Biochemist: The target is an S24 family peptidase from Vibrio, and its site spans strands, helices and loops.

Target sequence: MTVTVSQFDSPATEYQSLNELNLHELVVGEKAHAVFFSKAQGHNLRSRGIFHGDLLVANRAITPKHGDIVIAVVDGELLCRVFDKARSLLLSDSDTAIPCQEEVIIEATVTASLRAHRPLL

Starting minibinder, 92 residues: DIRLYINKGKGSVFIMSAEDVKKIVEYLEENGIELTKETLEKIAEELWEEQGFEGKSEEVKEAFKDFVLTMATVMALLMQQEKELKEKKKNQ

Predicted complex (target, then binder):
Amino acid sequence: MTVTVSQFDSPATEYQSLNELNLHELVVGEKAHAVFFSKAQGHNLRSRGIFHGDLLVANRAITPKHGDIVIAVVDGELLCRVFDKARSLLLSDSDTAIPCQEEVIIEATVTASLRAHRPLL
Amino acid sequence: DIRLYINKGKGSVFIMSAEDVKKIVEYLEENGIELTKETLEKIAEELWEEQGFEGKSEEVKEAFKDFVLTMATVMALLMQQEKELKEKKKNQ
Repeated sequence: MTVTVSQFDSPATEYQSLNELNLHELVVGEKAHAVFFSKAQGHNLRSRGIFHGDLLVANRAITPKHGDIVIAVVDGELLCRVFDKARSLLLSDSDTAIPCQEEVIIEATVTASLRAHRPLL
Repeated sequence: DIRLYINKGKGSVFIMSAEDVKKIVEYLEENGIELTKETLEKIAEELWEEQGFEGKSEEVKEAFKDFVLTMATVMALLMQQEKELKEKKKNQ
């Protein structure tokens, strides 16, 4: 038997009132100095739901794990990639994998993205 | 504070900490300045001049203004929601 829990009938969560979620706490948290915003550029992470122009939220205080999306500096360019910790590679949908060597700096772990389909102001 | 990366053949990428974005929003609130597209664009122009980005194209400047407008708007929404949540709990 499958138990279906709707947004209005979810007793294990506070979905009945989205006002009870503290969004600042979820997105920024306690260490605002460690959290950075940037905009995604290009189309090589569409498989992870990240599209050109998305606002990215990244955190320098989070040690990236295998499969995390990271922001890295490679040859003076800022790149957004999937971290393959097992093989020490930075991956994307179509670009050649980048080995994580000493000239590659992983700056932060991406924790969220936001895409506005209408102007926010 | 604000870092600019120009990726070859792609365009400009800006990074700003949430701490600094909060300062923009707090400045507007403390001075009674309404958060609008116009006021954020004025703030972005002031920040542009402070960073010493002279010599960059108008396309890069417009991308910067869009970046500031987006970040500050999102941060203001987050901060406002947090304030309303805390006020509601005090009144319960």

How do they meet?

Structural biologist: A binder strand pairs with the target backbone at Phe37 and Ser38, while the binder's third helix crosses target Lys39, Leu55 and Leu23. All structures and outcomes here are computed, with nothing measured experimentally. Each candidate makes replacements in the parent sequence, the best binder so far.

Biochemist: What about valine 13 to methionine with aspartate 66 to glutamine?

Structural biologist: The modelled interface deteriorates sharply. Binder Met13, on the pairing strand, keeps target Leu78 and reaches Gln41, but neutral Gln66 in the binder's third helix loses the salt bridge to target Lys39, a plausible cost.

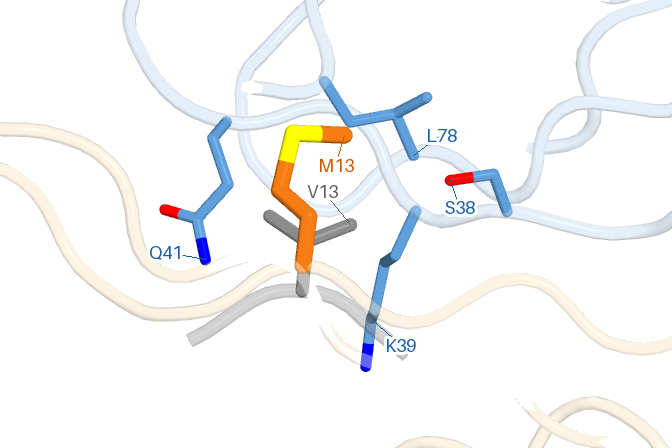
Valine 13 (gray) to methionine (orange), with target Ser38, Lys39, Gln41 and Leu78 in blue. Only one of the repeated predictions is pictured each time, with dashes for its possible hydrogen bonds; the text goes by what most predictions agree on, which may be fewer bonds.

Biochemist: Isoleucine 15 to phenylalanine, with leucine 85 to glycine?

Structural biologist: The interface deteriorates in the model. The larger strand residue adds target Ile71 to Phe36 and Leu78. Glycine, however, gives up target Glu20 and Asn22 and may loosen the third helix.

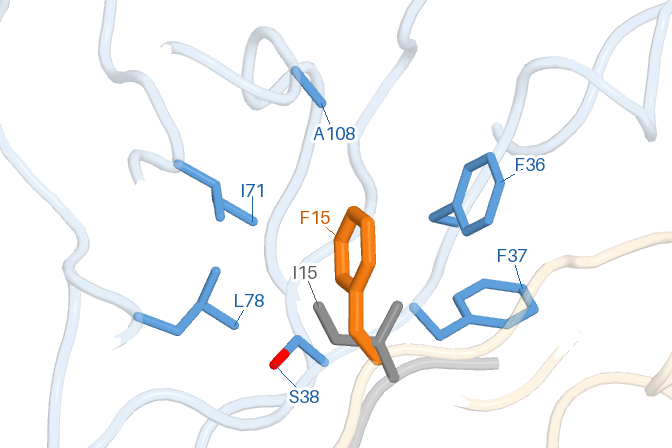
Isoleucine 15 to phenylalanine, with target Phe36, Ile71 and Leu78.

Biochemist: Serine 12 to asparagine and alanine 18 to valine?

Structural biologist: The modelled interface deteriorates greatly. Binder Asn12 gains a backbone hydrogen bond to target Gln41, but valine, in the first helix, loses target Ala32. Its branching may fit poorly where the backbones meet.

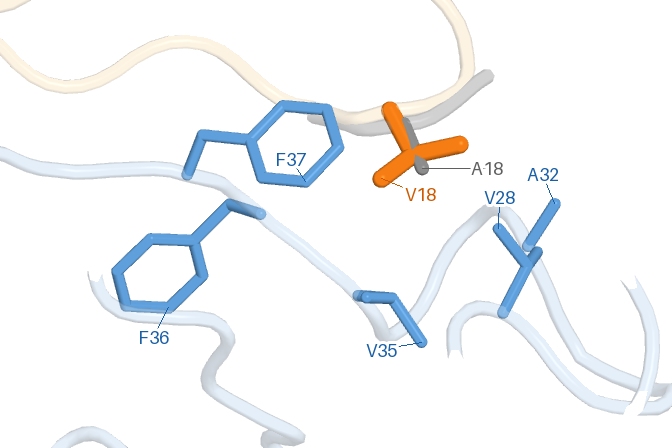
Alanine 18 to valine, with target Val28, Ala32, Val35 and Phe37.

Biochemist: How do valine 21 to methionine and threonine 36 to tyrosine fare?

Structural biologist: A large deterioration is predicted. Methionine loses valine's packing from the first helix onto target Phe37, while the loop tyrosine, like threonine, only grazes target Leu121. The added bulk apparently buys little.

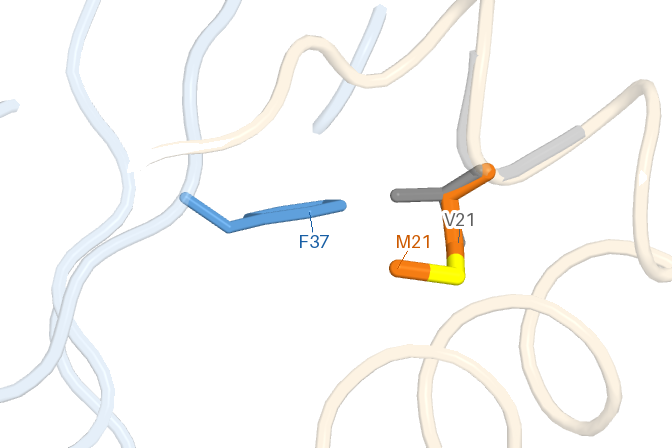
Valine 21 to methionine, with target Phe37.

Biochemist: Phenylalanine 14 to threonine, plus serine 17 to tyrosine?

Structural biologist: The modelled interface deteriorates. On the pairing strand, threonine keeps the backbone bond to target Ser38, and tyrosine adds target His33 and a hydrogen bond to Arg60. Losses elsewhere, at target Val73, Glu77 and Leu55, may outweigh those gains.

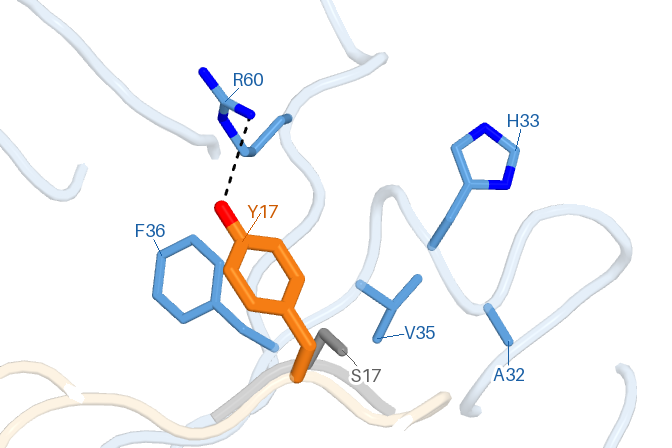
Serine 17 to tyrosine, with target His33, Phe36 and Arg60.

Biochemist: Lysine 22 to phenylalanine, aspartate 66 to glutamate and glutamine 81 to valine?

Structural biologist: This candidate's modelled interface deteriorates severely. Glutamate preserves the salt bridge, but the nonpolar side chains cannot replace lysine's hydrogen bond to target His24 or glutamine's to the backbone of target Leu21 and Leu23.

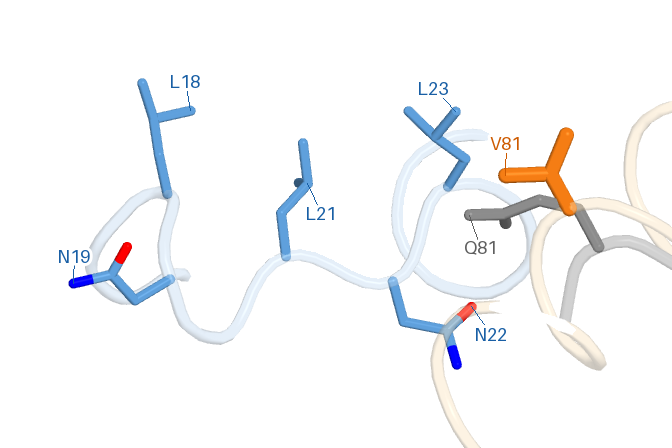
Glutamine 81 to valine, with target Leu21, Asn22 and Leu23.

Biochemist: Glutamate 19 to asparagine, with leucine 78 to proline?

Structural biologist: The modelled interface holds about level. Yet asparagine lets go of target Ala32 and His33, and proline, usually a helix breaker, loses target Leu23, His24 and Val27. The contacts don't explain this tolerance.

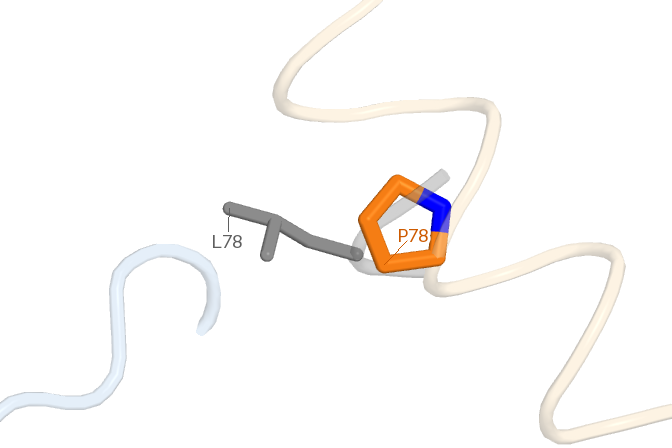
Leucine 78 to proline, with the old binder overlaid on the new pose and no target residue near enough to draw.

Biochemist: Tyrosine 5 to isoleucine and threonine 36 to isoleucine?

Structural biologist: The modelled interface deteriorates steeply, and the binder shifts. On its first strand, Ile5 keeps target Leu78 but loses Val73, suggesting the ring's reach matters. The loop isoleucine loses a faint contact with target Leu121.

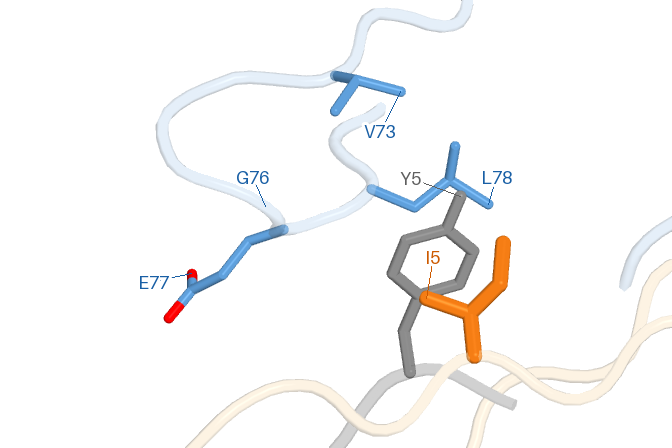
Tyrosine 5 to isoleucine, with target Val73 and Leu78.

Biochemist: What about lysine 22 to glutamate and glutamate 82 to serine?

Structural biologist: The modelled interface improves, and both enter the parent sequence. Binder Glu22 retains the hydrogen bond to target His24. Serine retains the one to target Asn22, while shedding packing on Asn22 and His24. Perhaps the histidine prefers this arrangement of charges, but neither replacement is isolated.

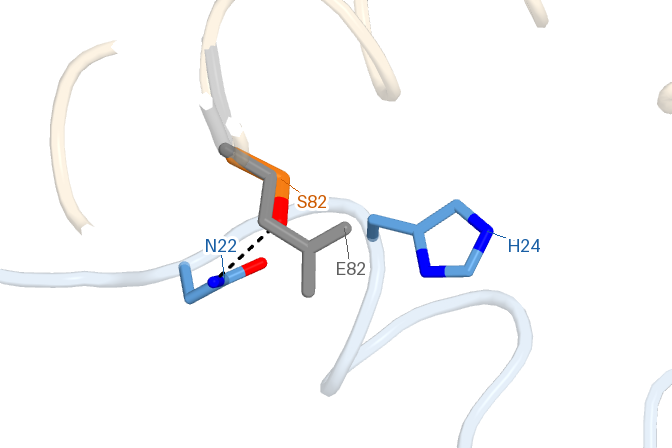
Glutamate 82 to serine, with target Asn22 and His24.

Biochemist: Asparagine 7 to leucine, glutamine 81 to alanine and serine 82 to glutamate?

Structural biologist: Here the modelled interface deteriorates sharply. Glutamate regains its earlier packing, but two amides that gripped the target backbone disappear: asparagine's at target Leu78 and glutamine's at target Leu21 and Leu23. Those losses probably contribute.

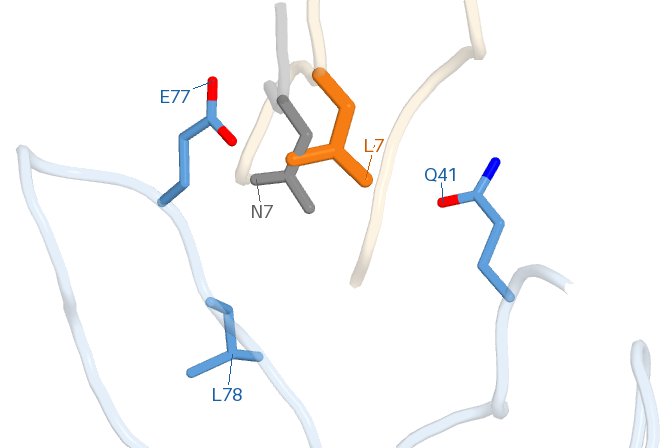
Asparagine 7 to leucine, with target Gln41, Glu77 and Leu78.

Biochemist: Methionine 71 to valine, with leucine 77 to isoleucine?

Structural biologist: In the model the interface improves, so both third-helix replacements carry forward. Valine rests against target Phe37 as methionine did, and binder position 77 still has no lasting target contact. The contacts leave the gain unexplained.

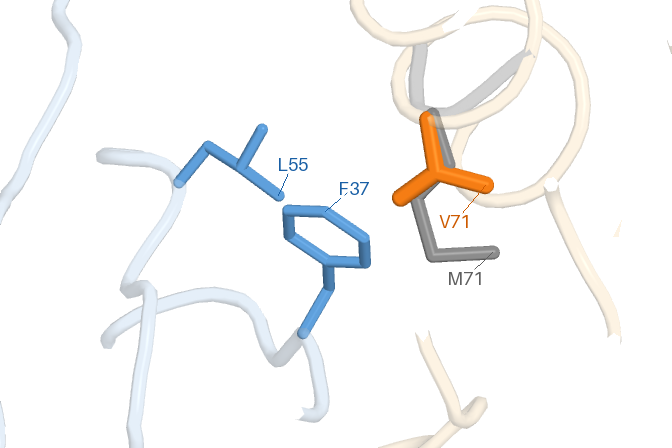
Methionine 71 to valine, with target Phe37 and Leu55.

Biochemist: Isoleucine 6 to tyrosine, aspartate 66 to tyrosine and glutamine 81 to tryptophan?

Structural biologist: The modelled interface deteriorates. Binder Tyr6 only skims target Gly76 and Glu77. The other rings forfeit the salt bridge to target Lys39 and the bonds to Leu21 and Leu23, which a new bridge from binder Arg3 to target Glu107 apparently cannot offset.

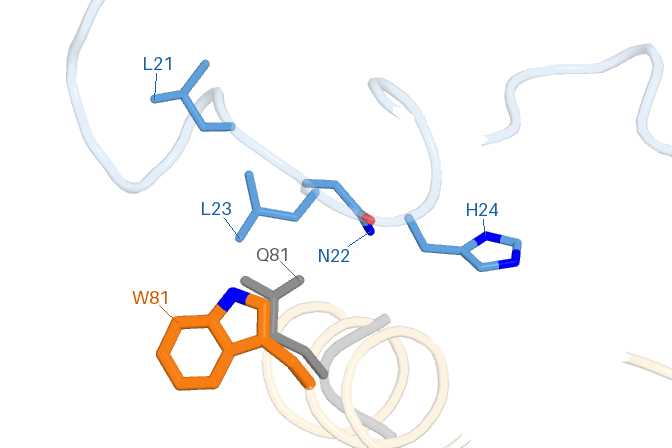
Glutamine 81 to tryptophan, with target Leu21 through His24.

Biochemist: Threonine 39 to valine and leucine 69 to threonine?

Structural biologist: The modelled interface is essentially unchanged, and the parent sequence stays. Both seem peripheral: binder position 39, in the second helix, makes no stable target contact, and the new threonine merely brushes target Leu121.

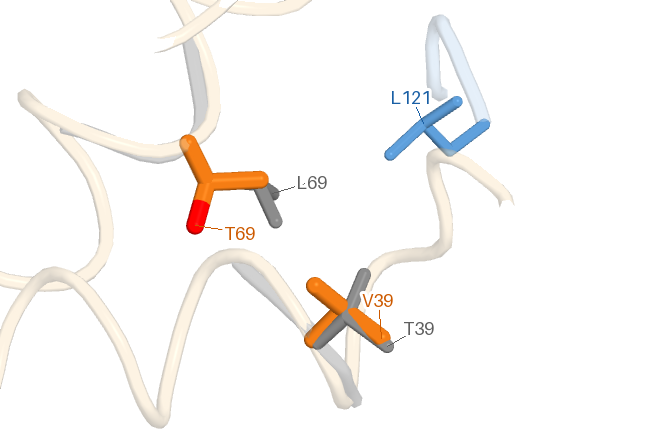
Leucine 69 to threonine and threonine 39 to valine, with target Leu121.

Biochemist: Serine 12 to proline, valine 21 to alanine and leucine 69 to threonine?

Structural biologist: The modelled interface improves, making this the parent sequence. Proline loses serine's backbone bond to target Gln41, but binder Asn7 and Gly11 now bond to that residue, and binder Asp1 bridges to target Arg60. Alanine mostly withdraws from target Phe37, and threonine again brushes Leu121. Proline may set the strand's shape favorably, though its contribution isn't isolated.

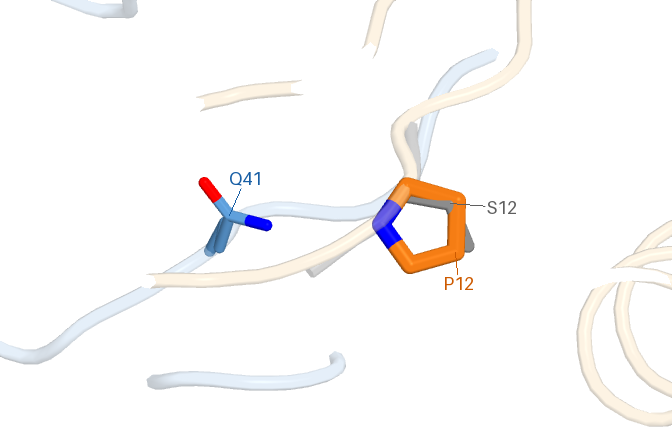
Serine 12 to proline, with target Gln41.

Biochemist: Leucine 40 to histidine, with glutamine 81 to tryptophan?

Structural biologist: The predicted interface deteriorates. Histidine, in the second helix, makes fuller contact with target Leu121. Tryptophan lies against target Leu23 but lacks glutamine's bonds to the backbone, suggesting packing is no substitute there.

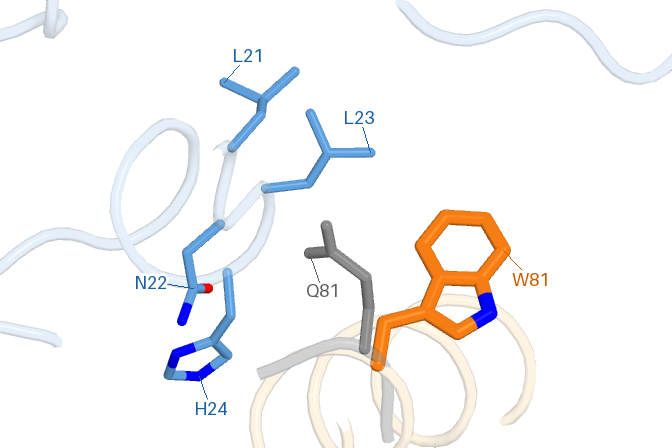
Glutamine 81 to tryptophan, with target Leu21 through His24.

Biochemist: Leucine 78 to valine and lysine 86 to arginine?

Structural biologist: Little changes in the modelled interface, so neither is kept. The shorter valine holds target Leu23 and His24 but loses Val27, and arginine drops a marginal contact with target Asn22. Both lost contacts appear dispensable.

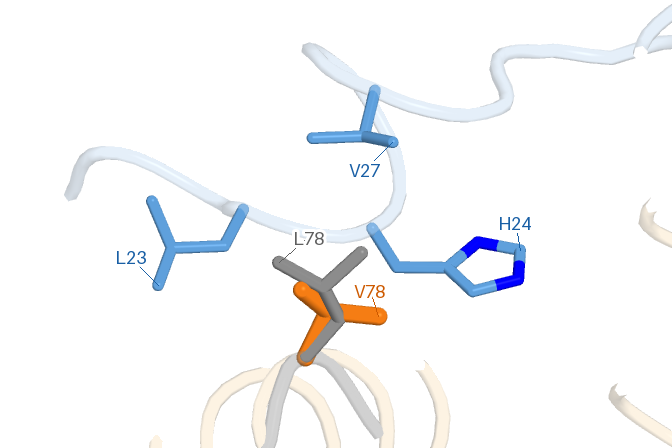
Leucine 78 to valine, with target Leu23, His24 and Val27.

Biochemist: Glutamate 22 to aspartate, plus leucine 78 to asparagine?

Structural biologist: The modelled interface deteriorates greatly. The shorter aspartate loses the hydrogen bond to target His24, while asparagine keeps only His24 of leucine's partners. Since proline and valine are tolerated at binder position 78, the lost bond or asparagine's polarity seems likelier to matter than lost packing.

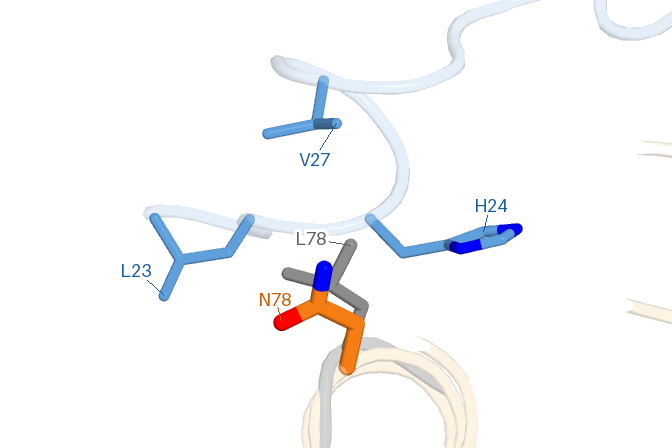
Leucine 78 to asparagine, with target Leu23, His24 and Val27.

Biochemist: Lysine 10 to aspartate, threonine 73 to asparagine and glutamine 81 to alanine?

Structural biologist: The interface deteriorates in the model. Aspartate removes a positive charge near target Arg81 but loses a backbone bond to target Gln41. Asparagine trades packing on target Leu120 for a bond to its backbone. Alanine abandons target Leu21 and Leu23, again a likely cost.

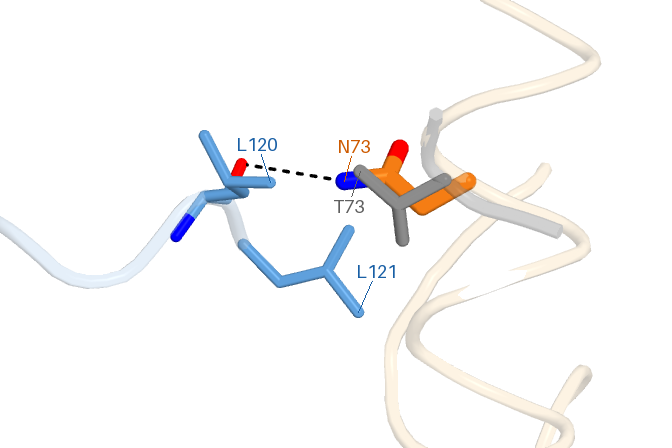
Threonine 73 to asparagine, with target Leu120 and Leu121.

Biochemist: Which candidate is best overall?

Structural biologist: The binder carrying Pro12, Ala21, Glu22, Thr69, Val71, Ile77 and Ser82. Its modelled interface improves greatly on the start and is confidently predicted.

Final sequence: DIRLYINKGKGPVFIMSAEDAEKIVEYLEENGIELTKETLEKIAEELWEEQGFEGKSEEVKEAFKDFVTTVATVMAILMQQSKELKEKKKNQ

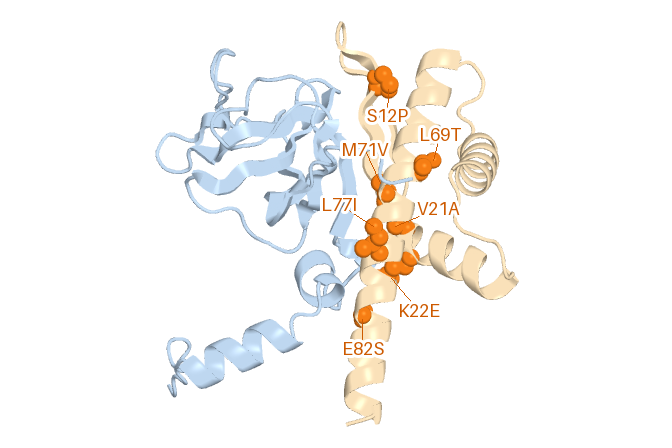
The final complex, with the target pale blue, the binder pale orange and side chains that differ from the start as orange spheres.

Biochemist: So what does this target want from a binder?

Structural biologist: The predictions favor backbone pairing through binder positions 14, 16 and 18, with small Ala18 and aromatic Tyr5 nearby. Hydrophobic binder Phe67, Val71 and Met75 cover target Phe37. Around these, they favor polar groups of suitable reach: binder Asn7 and Gln81 bonding to the target backbone, Glu22 to target His24, Ser82 to target Asn22, and Asp66 pairing with target Lys39.

They disfavor swapping those amides for nonpolar side chains, shortening binder Glu22, or enlarging binder positions 18 and 21. Every candidate replacing binder Gln81 deteriorates, although replacements always come in groups, so each preference remains an inference.